The target was small ribosomal subunit protein bS16 from the Microgenomates group, and the binder was an antibody Fv.

Target sequence: MLKIKLAPHGKKGDIQYRIVVAEENSKITGRWIDHLGFYRPRTKELVVDESEVKRWISLGAQPTEKIRRLLKIH

Starting design: VH: EVQLVESGGGLVQPGGSLRLSCAASGFNLLKYRIHWVRQAPGKGLEWVASIYKNIGKESYADSVKGRFTISADTSKNTAYLQMNSLRAEDTAVYYCARAELDEDGFDRGLAYWGQGTLVTVSS VL: DIQMTQSPSSLSASVGDRVTITCRASQSIGNYLAWYQQKPGKAPKLLIYSTSTLQSGVPSRFSGSRSGTDFTLTISSLQPEDFATYYCQQYVIRPLTFGQGTKVEIK

Predicted starting complex, target first:
């Protein structure tokens, strides 16, 4: 099952996340399918390819709860 | 050694079609995203399209959507750009390019470029 | 779409000068920025990725930095072979977009 999720990325002292498409068990391989943007909580920077998010959802990808809240998807 | 070689450029009339090839060597095309970037005479660089064949993902610039189709044949390790309904503004040198991958398998900057192939759309 | 605006569009400098080229993104792109050098009749050459990481084989006189959405390519001591056009490029989201270029001429 494909997921749209936050993946940790960045250096010490400033947590940030990639917004990625991945297989549910992709954590094992450490490689993700697509990179849709990033989110940095400290500065509230959010960059997302909204059209690609919609496209992946239409193809059956499931946003995580964190992604739904962040992108305001119901 | 990583190499990319474009071919298939030429002179074509408006409304015509042309297919460009990007022959890859030194790596498995399936595992990387291949990009087409064009440059009109005396102008800057414009991203056109990309393909990640491994997952069947194609992306296009708005200027070419519906007219251009990117594809790849992994048995020939070659990517293609099918250009239909060509217009004068499509006149450019067309490059194919590939990035190195970061630790998560996503592109860094475009480290590998072909020599380019010229497409001229003129009456 | 994310617009990348370079300045200046061209400049002339002498061998040994410090040269600075700037690139502004229309929105946040994080550190997902690359710099390219292109000589006439040649394909672009990647100089820097991730804002400040030098591509293998690129001389250390090239450096990159960031302040917010403003990015800078610096050539600390211009050499004759640095006569070229320079492009920035964001790669955070599609469509991938380039700056319009900066032509550097050696006086």
């Amino acid at each position: 099952m494909l997921k749209i999720k936050l993946a940790p990325h960045g250096k010490k002292g400033d947590i940030q996340y990639r917004i990625v498409v991945a297989e549910e068990n992709s954590k094992i391989t450490g490689r993700w399918i697509d990179h849709l943007g990033f989110y940095r909580p400290r500065t509230k920077e959010l960059v997302v390819d909204e059209s690609e998010v919609k496209r992946w959802i239409s193809l059956g990808a499931q946003p995580t709860e964190k992604i739904r809240r962040l992108l305001k998807i119901h | 050694e990583v190499q990319l070689v474009e071919s298939g450029g030429g002179l074509v009339q408006p409304g015509g079609s042309l297919r460009l090839s990007c022959a890859a060597s030194g790596f498995n095309l399936l595992k990387y995203r291949i990009h087409w970037v064009r440059q009109a005479p005396g102008k800057g660089l414009e991203w056109v399209a990309s393909i990640y064949k491994n997952i069947g993902k194609e992306s296009y610039a708005d200027s070419v959507k519906g007219r251009f189709t990117i594809s790849a044949d992994t048995s020939k390790n070659t990517a293609y750009l099918q250009m239909n309904s060509l217009r004068a503004e499509d006149t450019a040198v067309y490059y194919c390019a590939r990035a190195e991958l970061d630790e998560d398998g996503f592109d860094r900057g475009l480290a590998y470029w072909g020599q380019g192939t010229l497409v001229t759309v003129s009456s | 779409d994310i617009q990348m605006t370079q300045s200046p569009s061209s400049l002339s400098a002498s061998v040994g000068d410090r040269v600075t080229i700037t690139c502004r993104a229309s929105q946040s792109i994080g550190n997902y920025l690359a710099w390219y050098q292109q000589k006439p009749g040649k394909a672009p050459k990647l100089l820097i990725y991730s804002t400040s990481t030098l591509q293998s084989g690129v001389p250390s006189r090239f450096s990159g930095s960031r302040s917010g959405t403003d990015f800078t390519l610096t050539i600390s001591s211009l050499q004759p072979e640095d006569f070229a056009t320079y492009y920035c490029q964001q790669y955070v989201i599609r469509p991938l977009t380039f700056g319009q270029g900066t032509k550097v001429e050696i006086k």

The site spanned strand residues including Arg18, Asp34, His35 and Phe38, a loop carrying Trp32, and part of a helix. Numbering runs sequentially along each chain; antibody residues are marked VH or VL, and unmarked residues are the target's. All structures and binding effects here were computed, not measured. Each mutant was compared with the template, the best design so far.

## Mutant 1

VH phenylalanine 106 to threonine was paired with VL serine 28 to asparagine. The phenylalanine lay against Arg18, Val20, Trp32, Asp34 and His35, while the serine hydrogen-bonded to Glu45.

With both mutations in place, predicted binding was weaker than the template's. No reliable pose emerged. Threonine probably could not cover the ring's broad patch, though either mutation could have been responsible.

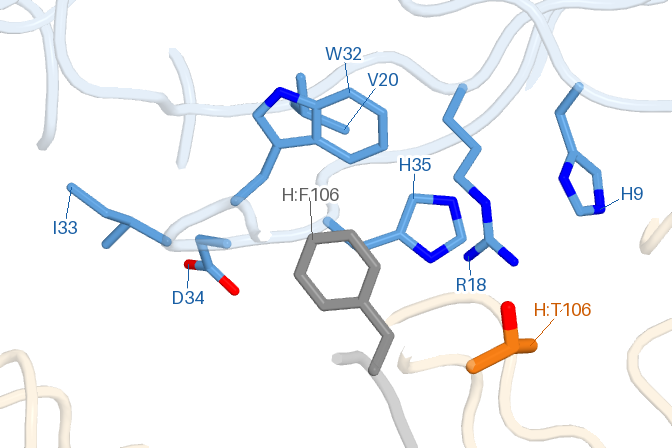
VH phenylalanine 106 to threonine near Arg18, Val20 and Trp32, overlaid on the template's pose, with the old side chain gray, the new orange and target residues blue. Each close-up shows one of several predicted models, with close polar atoms joined by dashes; the discussion ignores those that don't recur across predictions.

## Mutant 2

VH phenylalanine 106 to lysine replaced the same ring, alongside VL glycine 30 to serine, at a position grazing Phe38.

According to the prediction, this mutant bound less well than the template. Its placement was uncertain. A positive charge beside Arg18 may have been unwelcome, but the serine was also a suspect.

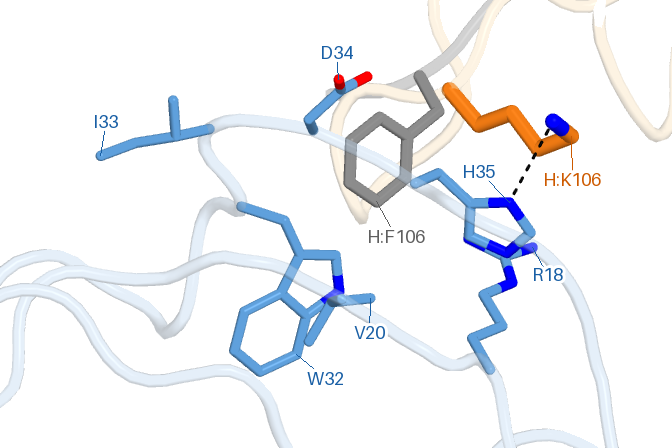
VH phenylalanine 106 to lysine near Arg18, Val20 and Trp32.

## Mutant 3

VL tyrosine 32 to aspartate came with VL valine 92 to tyrosine. The original tyrosine rested on His35 and Phe38, and the valine on Phe38 and Val47.

Swapped into the template, the pair severely impaired modelled binding and left no dependable pose. Adding charge and bulk around Phe38 plausibly spoiled its nonpolar packing.

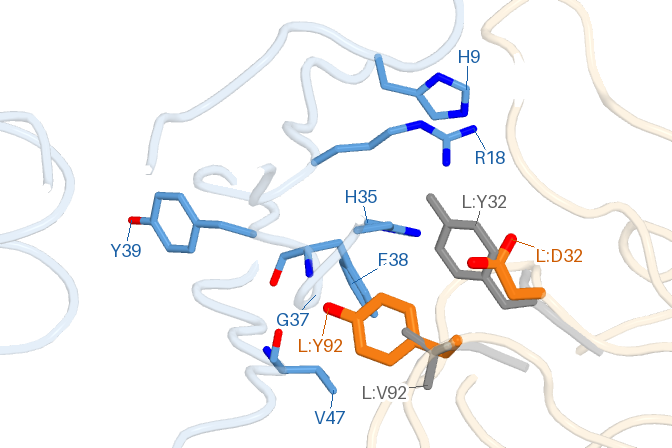
VL tyrosine 32 to aspartate and valine 92 to tyrosine near His35, Phe38 and Val47, overlaid on the template's pose.

## Mutant 4

VH glycine 105 to valine was combined with VL isoleucine 29 to valine. The glycine had no consistent target contact, and the isoleucine only brushed Phe38.

With these in place, the target was predicted to be engaged better, and this became the template. VH Val105 made a backbone hydrogen bond to Trp32, while VL Val29 still brushed Phe38. Replacing flexible glycine may have steadied CDR-H3, although neither mutation was tested alone.

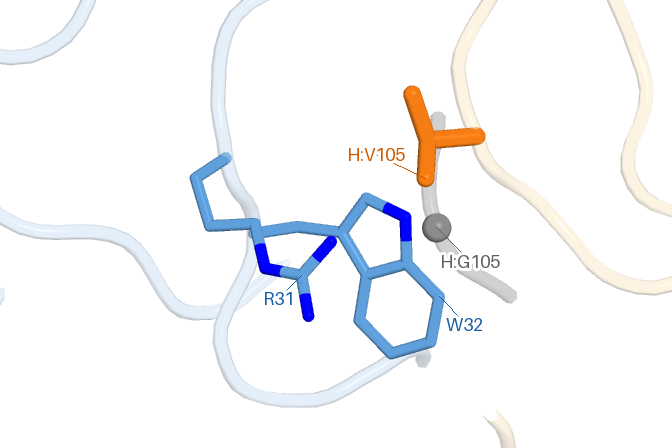
VH glycine 105 to valine beside Arg31 and Trp32.

## Mutant 5

VH valine 105 to leucine and VL valine 29 to leucine enlarged the residues that bonded to Trp32 and skimmed Phe38, respectively.

The prediction had this mutant binding far worse than the template, with no settled pose. Leucine branches farther from the backbone than valine, which may have disturbed either loop.

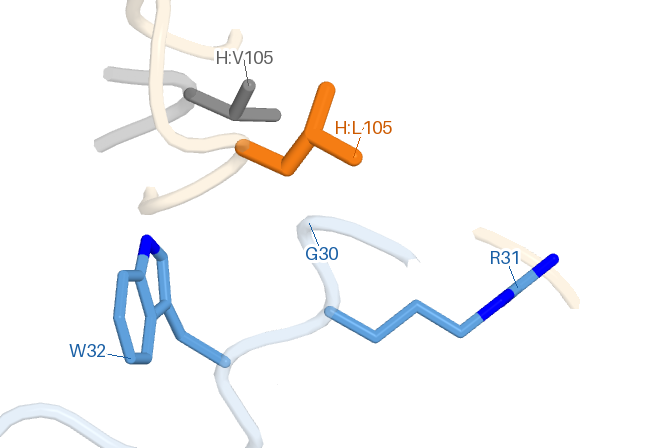
VH valine 105 to leucine near Gly30, Arg31 and Trp32.

## Mutant 6

VH valine 105 to threonine accompanied VL serine 28 to leucine. The old residues hydrogen-bonded to Trp32 and Glu45, respectively.

Introduced into the template, these mutations reduced predicted binding. The threonine only grazed Gly30 and Trp32, and the leucine lay against Glu45 with no hydroxyl to offer. Either lost hydrogen bond could have mattered.

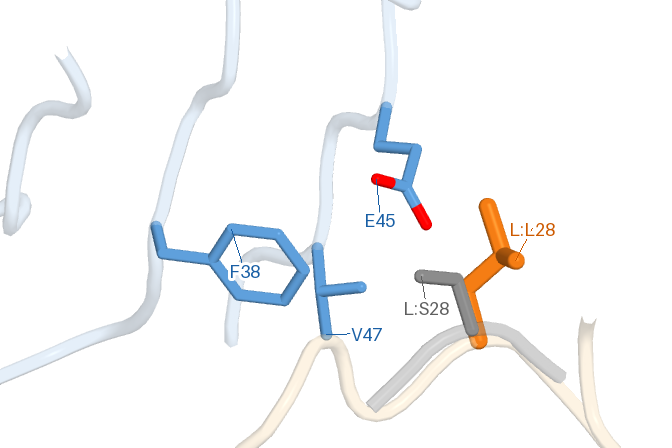
VL serine 28 to leucine near Phe38, Glu45 and Val47.

## Mutant 7

VH aspartate 102 to tyrosine was joined by VL tyrosine 32 to threonine. The aspartate formed a salt bridge with Arg18; the original tyrosine now hydrogen-bonded to Arg18 too, besides contacting His35 and Phe38.

With both in place, modelled engagement fell far below the template's, and no trustworthy pose was found. Removing two partners of Arg18 together was a likely cause.

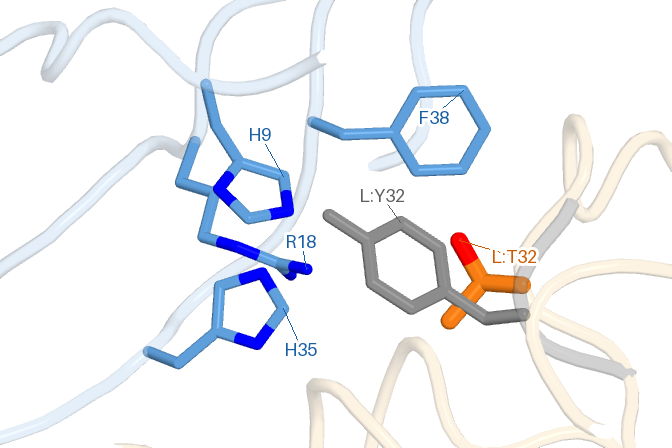
VL tyrosine 32 to threonine near Arg18, His35 and Phe38.

## Mutant 8

VL serine 28 to leucine returned with VL tyrosine 32 to alanine. These CDR-L1 positions had bonded to Glu45 and Arg18, respectively, with the ring also covering His35 and Phe38.

This mutant was predicted to bind much worse than the template and could not be placed reliably. The loop had probably lost too much of its hold.

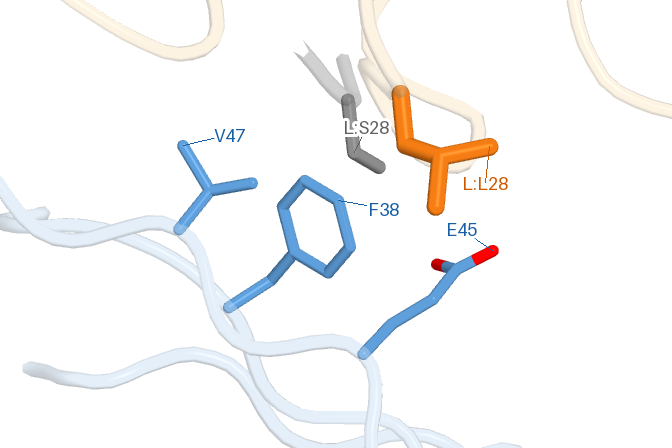
VL serine 28 to leucine beside Phe38, Glu45 and Val47.

## Mutant 9

VH isoleucine 55 to valine trimmed a CDR-H2 residue resting on Ile33.

Swapped into the template, the mutation boosted predicted binding and was carried forward. Valine kept the Ile33 contact, and VH Asp104 gained a hydrogen bond to His9. The smaller side chain perhaps let the antibody settle more comfortably.

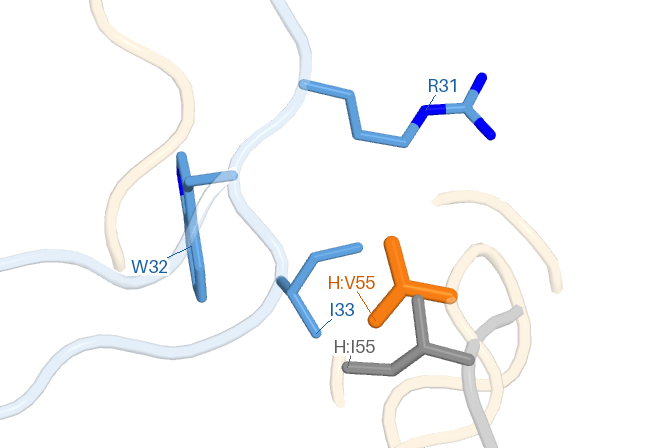
VH isoleucine 55 to valine near Trp32 and Ile33.

## Mutant 10

VH lysine 31 to asparagine altered a CDR-H1 residue with no persistent target contact.

With asparagine in place, the target was engaged about as well as before in the model, and the template stayed. The new residue just reached Arg31, and VL Tyr32 picked up packing on His35. The position seemed peripheral.

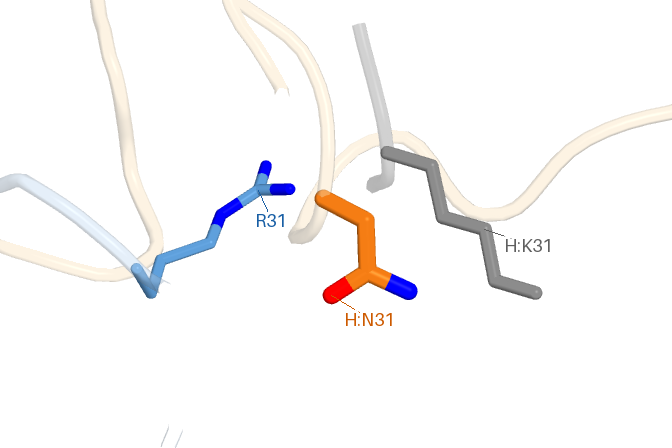
VH lysine 31 to asparagine near the target's Arg31.

## Mutant 11

VH phenylalanine 106 to glutamine, made alone, replaced the ring lying against Arg18, Val20, Trp32 and His35.

According to the prediction, this mutant bound far worse than the template. Glutamine touched Trp32 and hydrogen-bonded to the backbone of Gly30 and Trp32, but left the rest of the patch. Despite new packing by VL Tyr32 and VL Val92, the salt bridge from VH Asp104 to Arg18 disappeared, as did VL Ile93's contact with Asp49. Polar bonds apparently could not replace a broad hydrophobic face, consistent with the threonine and lysine mutants.

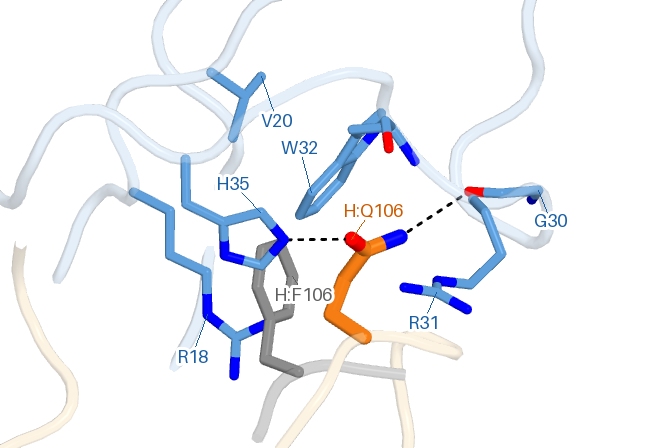
VH phenylalanine 106 to glutamine among Arg18, Val20, Gly30 and Trp32.

## Mutant 12

VH arginine 33 to methionine was paired with VL tyrosine 32 to glycine. The arginine leaned on Trp32, while the tyrosine bonded to Arg18 and contacted Phe38.

Placed in the template, the pair weakened computed binding. Methionine scarcely reached Trp32, glycine made no lasting contact, and VL Ile93 left Asp49. Every mutant lacking VL Tyr32 had fared worse, suggesting that it mattered, though each carried another mutation.

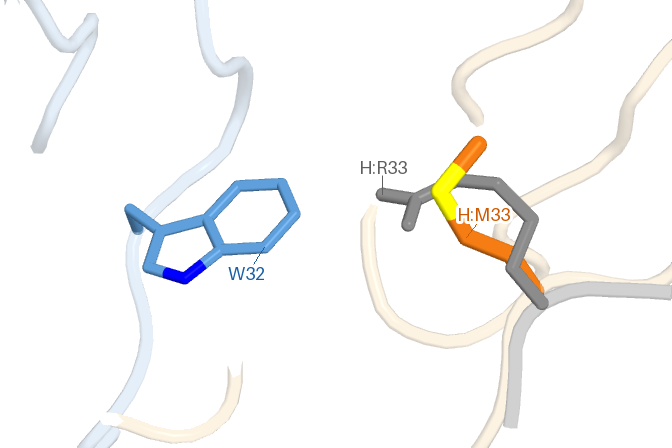
VH arginine 33 to methionine beside Trp32.

## Mutant 13

VL arginine 94 to lysine changed the CDR-L3 residue salt-bridged to Asp34.

With lysine in place, predicted engagement roughly matched the template, which was retained. The salt bridge survived, VL Tyr32 gained His35 packing, and VH Asp104 lost its His9 bond. Either positive side chain seemed adequate.

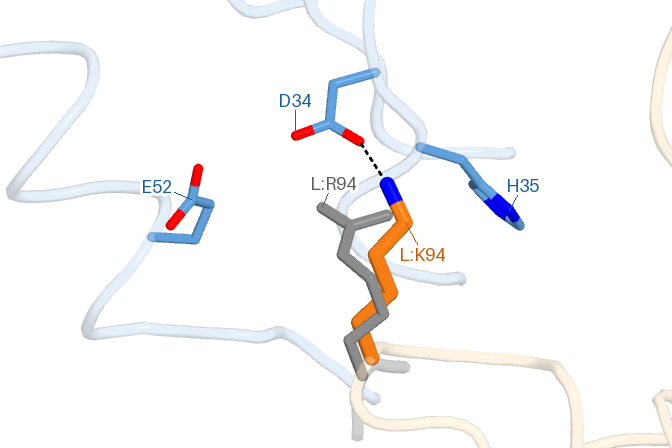
VL arginine 94 to lysine near Asp34, His35 and Glu52.

## Mutant 14

VH lysine 31 to asparagine reappeared with VH tyrosine 52 to asparagine. The lysine had no stable contact, and the tyrosine only skimmed Trp32.

The prediction had this mutant binding better, and it became the template. VH Asn31 stayed clear of the target, and VH Asn52 brushed Ile33. VH Asp104 traded its His9 bond for a backbone hydrogen bond to Trp32, and VL Ser28 packed against Glu45. Since VH Asn31 alone had been neutral, the gain probably involved removing the bulky tyrosine.

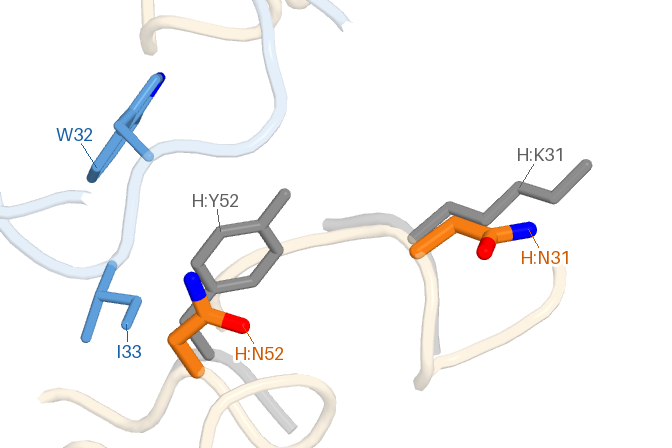
VH tyrosine 52 to asparagine and lysine 31 to asparagine, with Trp32 and Ile33.

## Mutant 15

VL glycine 30 to serine, now alone, added a side chain at a position lightly touching Phe38 and Glu45.

Swapped into the template, it impaired predicted binding. Serine packed against Phe38, so the contacts offered little explanation. The loop may have needed glycine's backbone freedom.

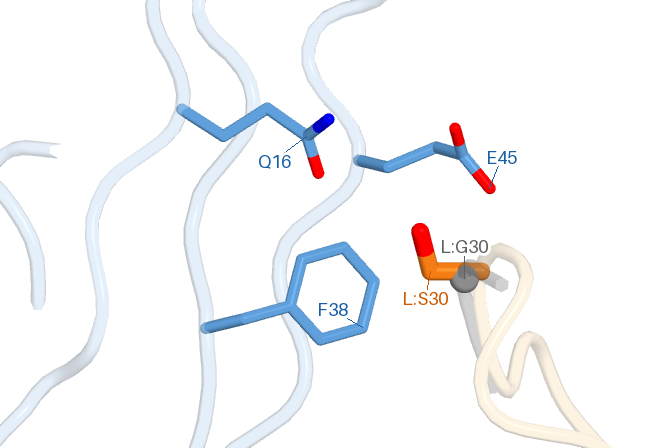
VL glycine 30 to serine near Gln16, Phe38 and Glu45.

## Mutant 16

VH leucine 30 to isoleucine was combined with VL glycine 30 to serine. The leucine had no regular target contact, while the glycine grazed Phe38 and Glu45.

With both in place, modelled engagement was far poorer than the template's. Serine contacted Phe38 and hydrogen-bonded to Gln16, but VL Val92 left Val47 and VL Ile93 left Asp49. Isoleucine made no steady contact, so the larger drop than with serine alone suggested an indirect effect.

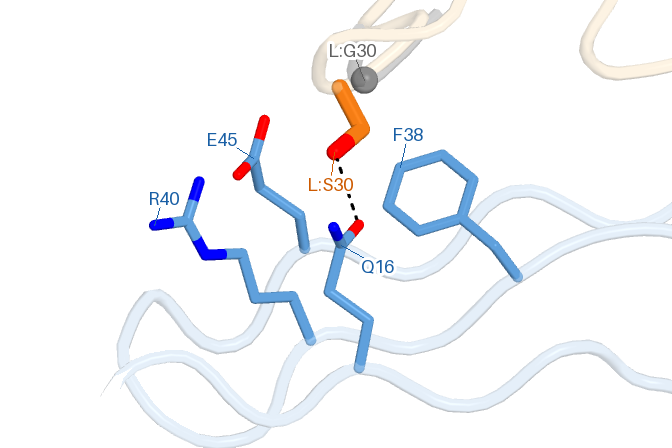
VL glycine 30 to serine near Gln16, Phe38, Arg40 and Glu45.

## What the target wants

The best design was mutant 14, carrying VH Asn31, Asn52, Val55 and Val105 with VL Val29. It was predicted to bind far better than the starting design, with moderate confidence in its interface.

Final design: VH: EVQLVESGGGLVQPGGSLRLSCAASGFNLLNYRIHWVRQAPGKGLEWVASINKNVGKESYADSVKGRFTISADTSKNTAYLQMNSLRAEDTAVYYCARAELDEDVFDRGLAYWGQGTLVTVSS VL: DIQMTQSPSSLSASVGDRVTITCRASQSVGNYLAWYQQKPGKAPKLLIYSTSTLQSGVPSRFSGSRSGTDFTLTISSLQPEDFATYYCQQYVIRPLTFGQGTKVEIK

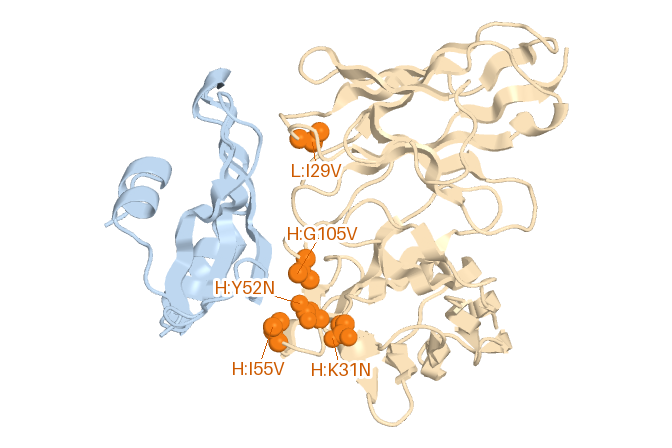
The final complex, with the target pale blue, the binder pale orange and side chains differing from the start as orange spheres.

The predictions favored phenylalanine at VH 106 against Arg18, Val20, Trp32 and His35, and tyrosine at VL 32, bonding to His9 and Arg18 while covering Phe38. VL Val92 and VL Ile93 supplied nonpolar packing around Phe38 and Val47. Complementary charges surrounded these contacts: VH Asp102 and VH Asp104 met Arg18, arginine or lysine at VL 94 met Asp34, VH Lys57 met Asp34 and Glu52, and VL Arg66 joined the hydroxyl of VL Ser28 at Glu45. Several of these were never varied alone, or at all.

Near Trp32 and Ile33, the predictions favored compact residues: valine at VH 55 and, on evidence from paired mutations, valine at VH 105 and asparagine at VH 52. They argued against polar replacements for VH Phe106, shrinking VL Tyr32, introducing leucine at VH 105 and VL 29 together, and replacing VL Gly30 with serine.